Target, an endopeptidase from Alcaligenaceae (possibly a single domain of it): MTSGHDPLDLLGQERTEAEKAEEERLAREREKSDLCVVMGSKEGRRVVWRLLEQAGIHRISFVPGDPLATAFNEGQRNLGLKLQADVEAASQKRFIDMMREAQEQKERDEQRNADRRNRSAE

Starting design, an 80-residue minibinder: SEELDKKFMENLNKYMKNTDEIIDPSIRKMLGEDGGSFTDEDHKEALRKHKENSEEYQKGLKKIIKEMKEEEAKEAKKKN

Backbone model:
């Protein structure tokens, strides 16, 4: 039975590709569900925001005269951008909640600093 | 509301797109084909553009959040 093997046994390969696609789909769904859980609490949203902030997704990544530091900063920023995209895809509503909560905290901090300046000017 | 959420995301997406348009050309000058062609003037211009981009984003963001708070206040009154 030396010719028992079909050299065009693509059906096994096609099933393998379909199995890989299904496994990837299920993995993406689990990742989305896990992110929804993380984003479902204020504490989880603060952790995610801190990571995005540390990655510098809103900052200019350049370090003048230092291309290695610039490349490092861009790498961190790219990871943060991937996290942001995944969180948006998992729950846009909770992502907006997180961004709004961060902005409101920033505004409270700015108000506190402005009040300090006004007292000092007296 | 879905309409305010859409406005929120549109404001953010515009900001992120403008940020990328500032960063990508500067990265090419600094790290890429022309290594070392990135000048102090290039850096100052990128910072100026990003400051302007950030101010526009913040104005839209504050307006949208104010509208969201107003909408939520109306919903709270309906439930009481």
């Amino acid at each position: 039975m030396t010719s028992g093997h079909d050299p065009l046994d693509l059906l096994g390969q096609e099933r393998t590709e379909a199995e890989k696609a299904e496994e990837e789909r299920l993995a993406r769904e689990r990742e989305k569900s896990d992110l929804c859980v993380v984003m479902g609490s204020k504490e989880g949203r603060r952790v995610v925001w801190r990571l995005l902030e540390q990655a510098g997704i809103h900052r200019i990544s350049f370090v003048p005269g230092d291309p290695l530091a610039t490349a490092f900063n861009e790498g961190q920023r790219n990871l943060g951008l991937k996290l942001q995209a995944d969180v948006e895809a998992a729950s846009q509503k909770r992502f907006i909640d997180m961004m709004r909560e961060a902005q409101e905290q920033k505004e409270r901090d700015e108000q506190r600093n402005a009040d300090r300046r006004n007292r000092s000017a007296e | 509301s879905e309409e305010l959420d859409k406005k929120f995301m549109e404001n953010l997406n515009k900001y992120m797109k403008n940020t990328d348009e500032i960063i990508d050309p500067s990265i090419r000058k600094m790290l890429g084909e022309d290594g070392g062609s990135f000048t102090d003037e290039d850096h100052k211009e990128a910072l100026r553009k990003h400051k302007e981009n950030s101010e526009e984003y913040q104005k839209g963001l504050k307006k949208i959040i104010k509208e969201m708070k107003e909408e939520e206040a109306k919903e709270a009154k309906k439930k009481n």

The site includes a target loop running from Ile57 to Gly65 and a series of helical residues from Thr70 to Glu110. The binder meets it with two helices joined by a loop. Every structure and binding outcome here is a computer prediction, with no measurement behind it. Each candidate is made from the incumbent, the best design so far, and compared with it.

## Candidate 1: D5E+K69E

Binder Asp5 forms a salt bridge with target Lys93 and rests on Ile96, while binder Lys69 pairs with target Glu104. In the D5E+K69E variant, predicted recognition of the target is about equal to the incumbent's. Glu5 keeps only the Ile96 contact, and Glu69 faces a like charge. Neither salt bridge seems essential, and the starting design stays.

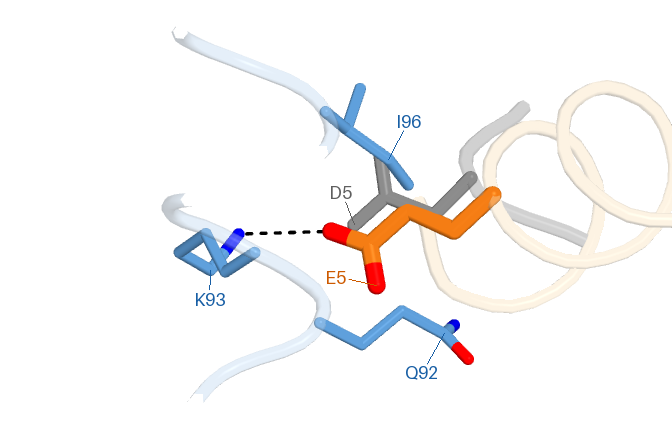
D5E near target Gln92, Lys93 and Ile96, with the old side chain gray, the new one orange and target residues blue. Throughout, dashed lines are the polar contacts of just the one model drawn; the text counts only contacts that most of the models share.

## Candidate 2: L12Y+Y15K

In the binder's first helix, Leu12 packs against target Phe95 and Met99. Tyr15 lies against target His58 and hydrogen-bonds to its backbone. Owing to L12Y+Y15K, the modelled complex weakens sharply. No reliable pose emerges, and this pair alone cannot tell us which replacement is responsible.

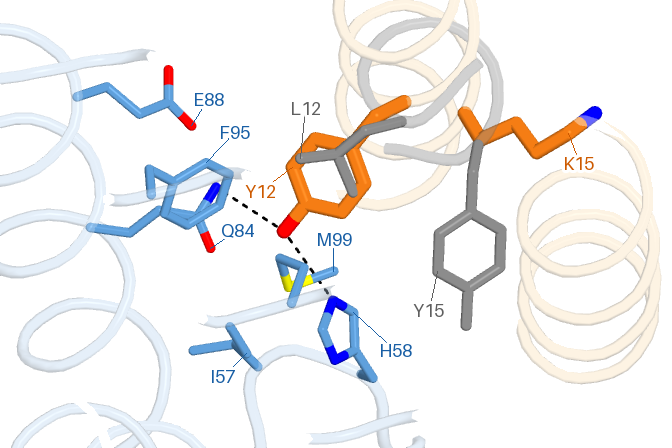
L12Y+Y15K with target His58, Gln84, Phe95 and Met99.

## Candidate 3: F8Y

Binder Phe8 sits on target Ile96 and Met99. F8Y is predicted to strongly disfavor complex formation. Tyr8 keeps both contacts, but the second helix loses its hold on target Gln103 and Glu104. A hydroxyl may be poorly accommodated in this nonpolar patch, shifting the binder.

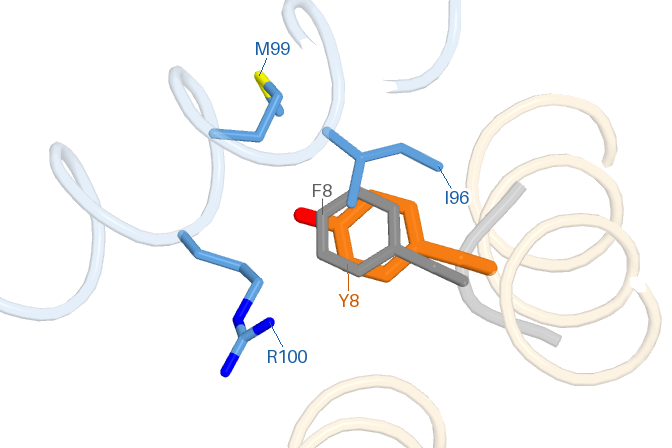
F8Y with target Ile96, Met99 and Arg100.

## Candidate 4: H43E

His43, in the binder's second helix, touches Phe62 and Pro64 of the target loop. The binder bearing H43E falls far below the incumbent in the prediction. It has no dependable pose, though a carboxylate would plausibly be costly against these nonpolar rings.

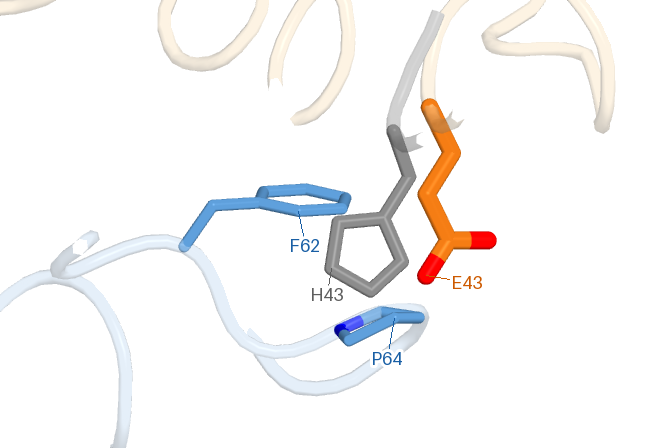
H43E with target Phe62 and Pro64.

## Candidate 5: H43L

The same histidine, beside target Phe62 and Pro64, now becomes leucine. The H43L variant is expected to bind much less strongly. Again the pose is uncertain. Since an acidic and a nonpolar replacement both fare badly, the position may need a neutral polar group or a particular shape.

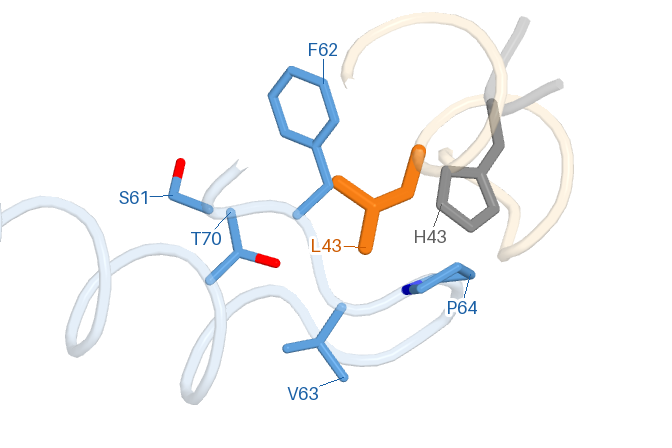
H43L, laid onto the earlier design's pose, with target Phe62, Val63 and Pro64.

## Candidate 6: I22K+A46Q

Binder Ile22 grazes target Ile60 and Phe62, and binder Ala46 lies against Phe62. In the I22K+A46Q variant, computed recognition is far poorer than in the incumbent. The model cannot place it with confidence. Long polar side chains may disrupt this nonpolar region, but their effects cannot be separated.

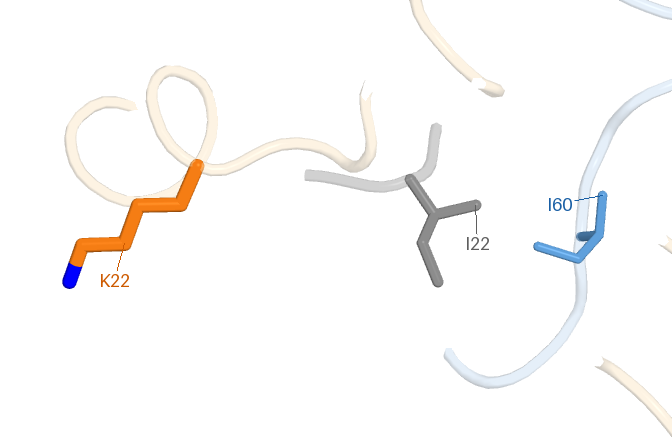
I22K, laid onto the earlier design's pose, with target Ile60.

## Candidate 7: L12Y

Binder Leu12, on target Phe95 and Met99, is now replaced alone. With L12Y, the predicted complex strengthens, and this candidate becomes the incumbent.

Tyr12 keeps both contacts and extends to target His58 and Gln84, packing against and hydrogen-bonding to each. This apparently outweighs the loss of binder Tyr15's hydrogen bond and of binder Met9's contact with target Glu88. Candidate 2 differs from this design only by Y15K, which implicates that replacement in its decline.

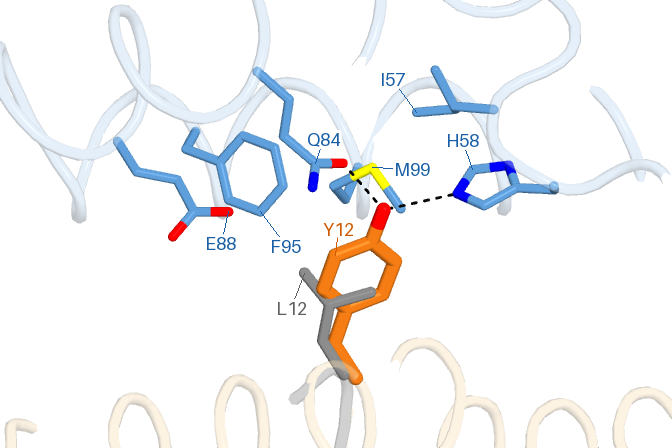
L12Y with target His58, Gln84, Phe95 and Met99.

## Candidate 8: M30K+Y57I

Binder Met30 covers target Phe62, and binder Tyr57 just brushes target Met99. M30K+Y57I is predicted to disfavor complex formation by a wide margin. Neither new residue holds a steady contact. Binder Leu47 gains target Ile60, but binder Ser26 and Ala46 leave Phe62, and binder Ile23 leaves target Arg77. Uncovering Phe62 is a plausible cause, although either replacement could contribute.

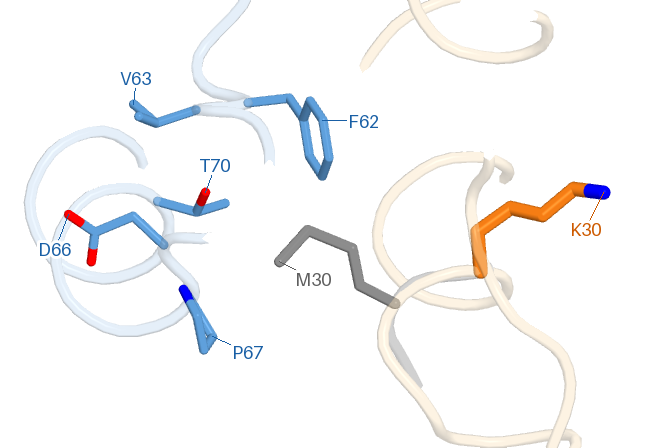
M30K with target Phe62, Val63, Pro67 and Thr70.

## Candidate 9: S26W

Binder Ser26 also touches target Phe62. The binder bearing S26W performs much like the incumbent in the model. Trp26 packs on the same ring, and binder Leu47 picks up target Ile60. There seems to be room for bulk here but little reward, so Ser26 stays.

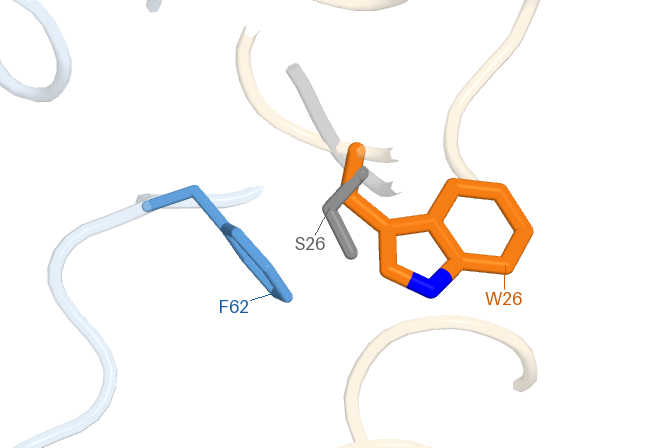
S26W with target Phe62.

## Candidate 10: Y12N+L61S

Binder Tyr12 spans target His58, Gln84, Phe95 and Met99, while binder Leu61 rests on target Gln103. The Y12N+L61S variant is predicted to bind less strongly. Asn12 reaches only Phe95, and Ser61 scarcely meets Gln103. Both shorter side chains give up packing, probably more than binder Met9 recovers at target Glu88.

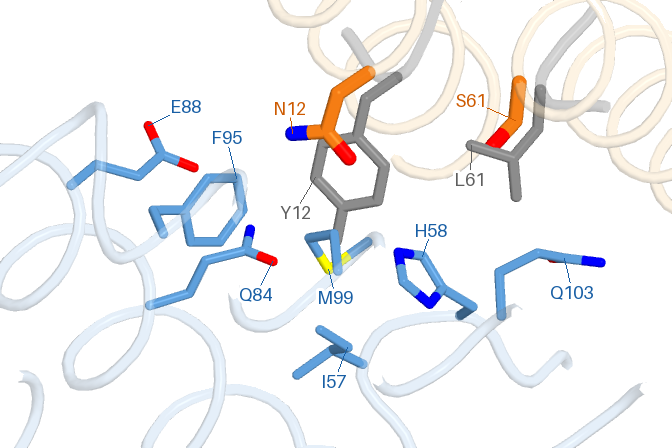
Y12N+L61S with target His58, Gln84, Phe95, Met99 and Gln103.

## Candidate 11: F8W

We return to binder Phe8, on target Ile96 and Met99. In the F8W variant, modelled recognition roughly matches the incumbent's, and Phe8 stays. Trp8 keeps both contacts and adds target Arg100. Size alone therefore seems a poor explanation for F8Y, although that replacement was made before Tyr12 was present.

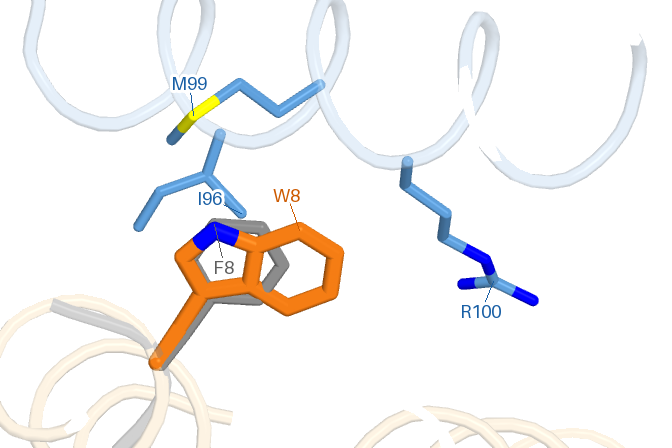
F8W with target Ile96, Met99 and Arg100.

## Candidate 12: H43Q

Binder His43, against target Phe62 and Pro64, becomes glutamine. With H43Q, the computed complex holds about as before, and His43 stays. Gln43 preserves both contacts, and binder Leu47 gains target Ile60. This fits a preference for a neutral polar side chain, though glutamate and leucine were tried without Tyr12, which might cushion the change.

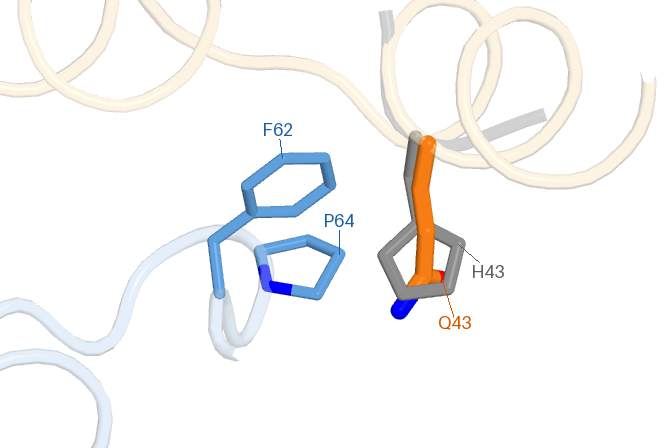
H43Q with target Phe62 and Pro64.

## Candidate 13: E72D

Glu72, late in the binder's second helix, forms a salt bridge with target Arg100. E72D is expected to leave complex formation about the same. Asp72 keeps the bridge, perhaps because the flexible arginine accommodates a shorter partner, and binder Leu47 again meets target Ile60. The incumbent is unchanged.

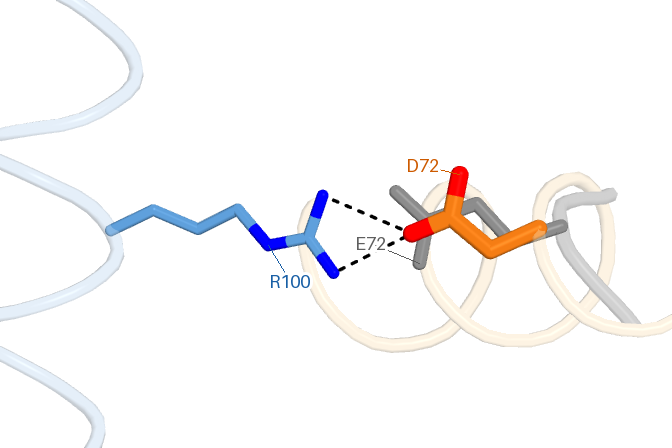
E72D with target Arg100.

## Candidate 14: E33L+Q58E

Glu33, in the binder's loop, has no lasting target contact, and binder Gln58 hydrogen-bonds to target Gln103. The binder bearing E33L+Q58E outperforms the incumbent in the prediction, and both replacements are carried forward.

Glu58 keeps the hydrogen bond and adds a salt bridge with target Lys106, despite the like charge of target Glu110 nearby. Leu33 makes no steady contact, but binder Met30 gains target Val63. The salt bridge is an attractive explanation, yet an indirect effect of Leu33 remains possible.

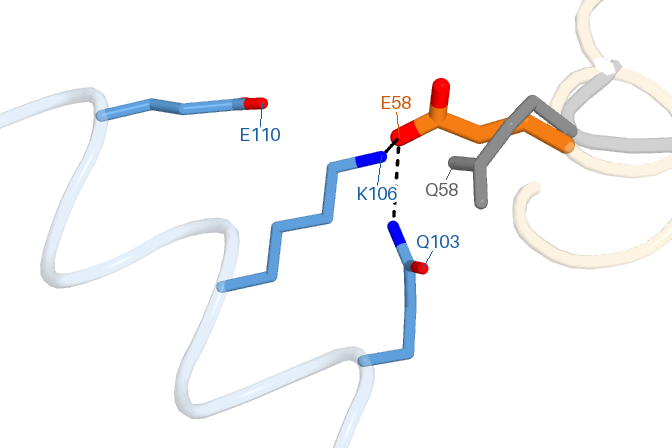
Q58E with target Gln103, Lys106 and Glu110.

## Candidate 15: L61Y

Binder Leu61 packs against target Gln103. The L61Y variant is predicted to bind less strongly than the incumbent. Tyr61 still touches Gln103, but binder Glu58 loses its hydrogen bond to that residue. Binder Met30 also slips off target Val63 and Pro64, while binder Met9 regains target Glu88. The larger ring may nudge the binder out of position.

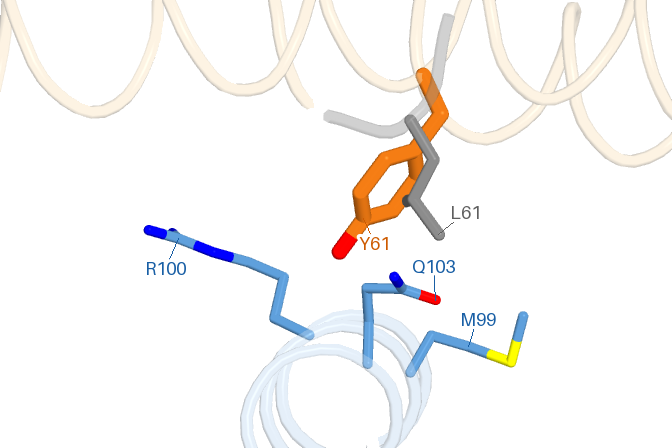
L61Y with target Met99, Arg100 and Gln103.

## Candidate 16: D5S+E58K

Binder Asp5 engages target Lys93 and Ile96. Binder Glu58 bonds with target Gln103 and Lys106, close to Glu110. In the D5S+E58K variant, predicted recognition is poorer than in the incumbent. Ser5 only grazes Ile96, and Lys58 loses both bonds and faces the positive Lys106. Candidate 1 tolerated losing the Lys93 bridge, so the charge reversal is the likelier cause, though it is not isolated.

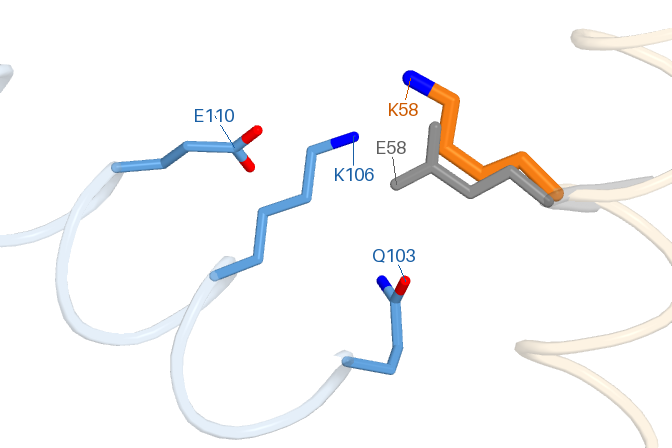
E58K with target Gln103, Lys106 and Glu110.

## Candidate 17: Y12F

Binder Tyr12 hydrogen-bonds to target His58 and Gln84 and packs on them, as well as on Phe95 and Met99. Owing to Y12F, the modelled complex weakens. Phe12 retains the packing but neither hydrogen bond. Binder Met30 also leaves target Val63, and binder Met9 returns to target Glu88. Since only the hydroxyl is removed, its bonds probably supply part of tyrosine's advantage.

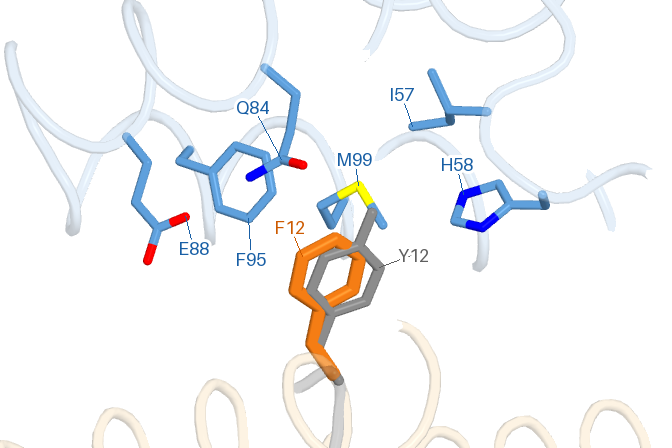
Y12F with target His58, Gln84, Phe95 and Met99.

## The final design and what the target wants

The best design overall is candidate 14, which carries L12Y+E33L+Q58E. It is predicted to bind far better than the starting design, with a confidently modelled interface.

Final sequence: SEELDKKFMENYNKYMKNTDEIIDPSIRKMLGLDGGSFTDEDHKEALRKHKENSEEYEKGLKKIIKEMKEEEAKEAKKKN

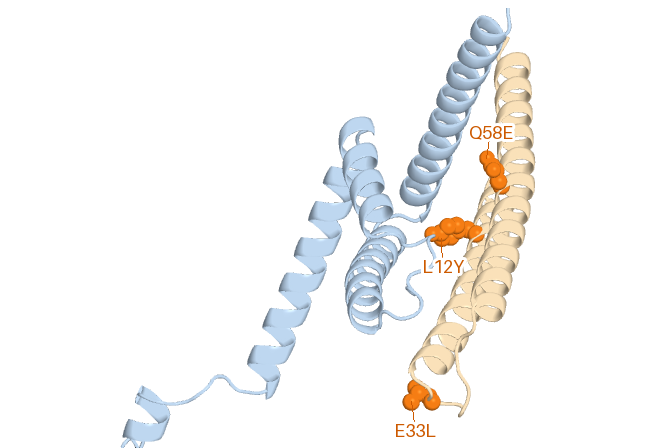
The whole final complex, with the target pale blue, the binder pale orange and the side chains that differ from the start as orange spheres.

The predictions most clearly favor tyrosine at binder position 12, where one side chain packs on target Phe95 and Met99 and hydrogen-bonds to His58 and Gln84. Nearby, they favor keeping binder Tyr15 against target His58, and phenylalanine or tryptophan at position 8 against target Ile96 and Met99.

At the target loop, they favor keeping Ile60, Phe62 and Pro64 covered by binder residues such as Ile23, Met30 and Ala46, with histidine or glutamine at position 43. Near target Gln103 and Lys106, they favor leucine at binder position 61 and glutamate at 58, the latter supported only by paired replacements. The salt bridges from binder positions 5 and 69 appear dispensable, and either acidic residue serves at 72.

The replacements to avoid, on these predictions, are lysine at 15, tyrosine at 8 or 61, and glutamate or leucine at 43. Lysine at 22, 30 or 58 and glutamine at 46 are also suspect, although each was tried only alongside another change.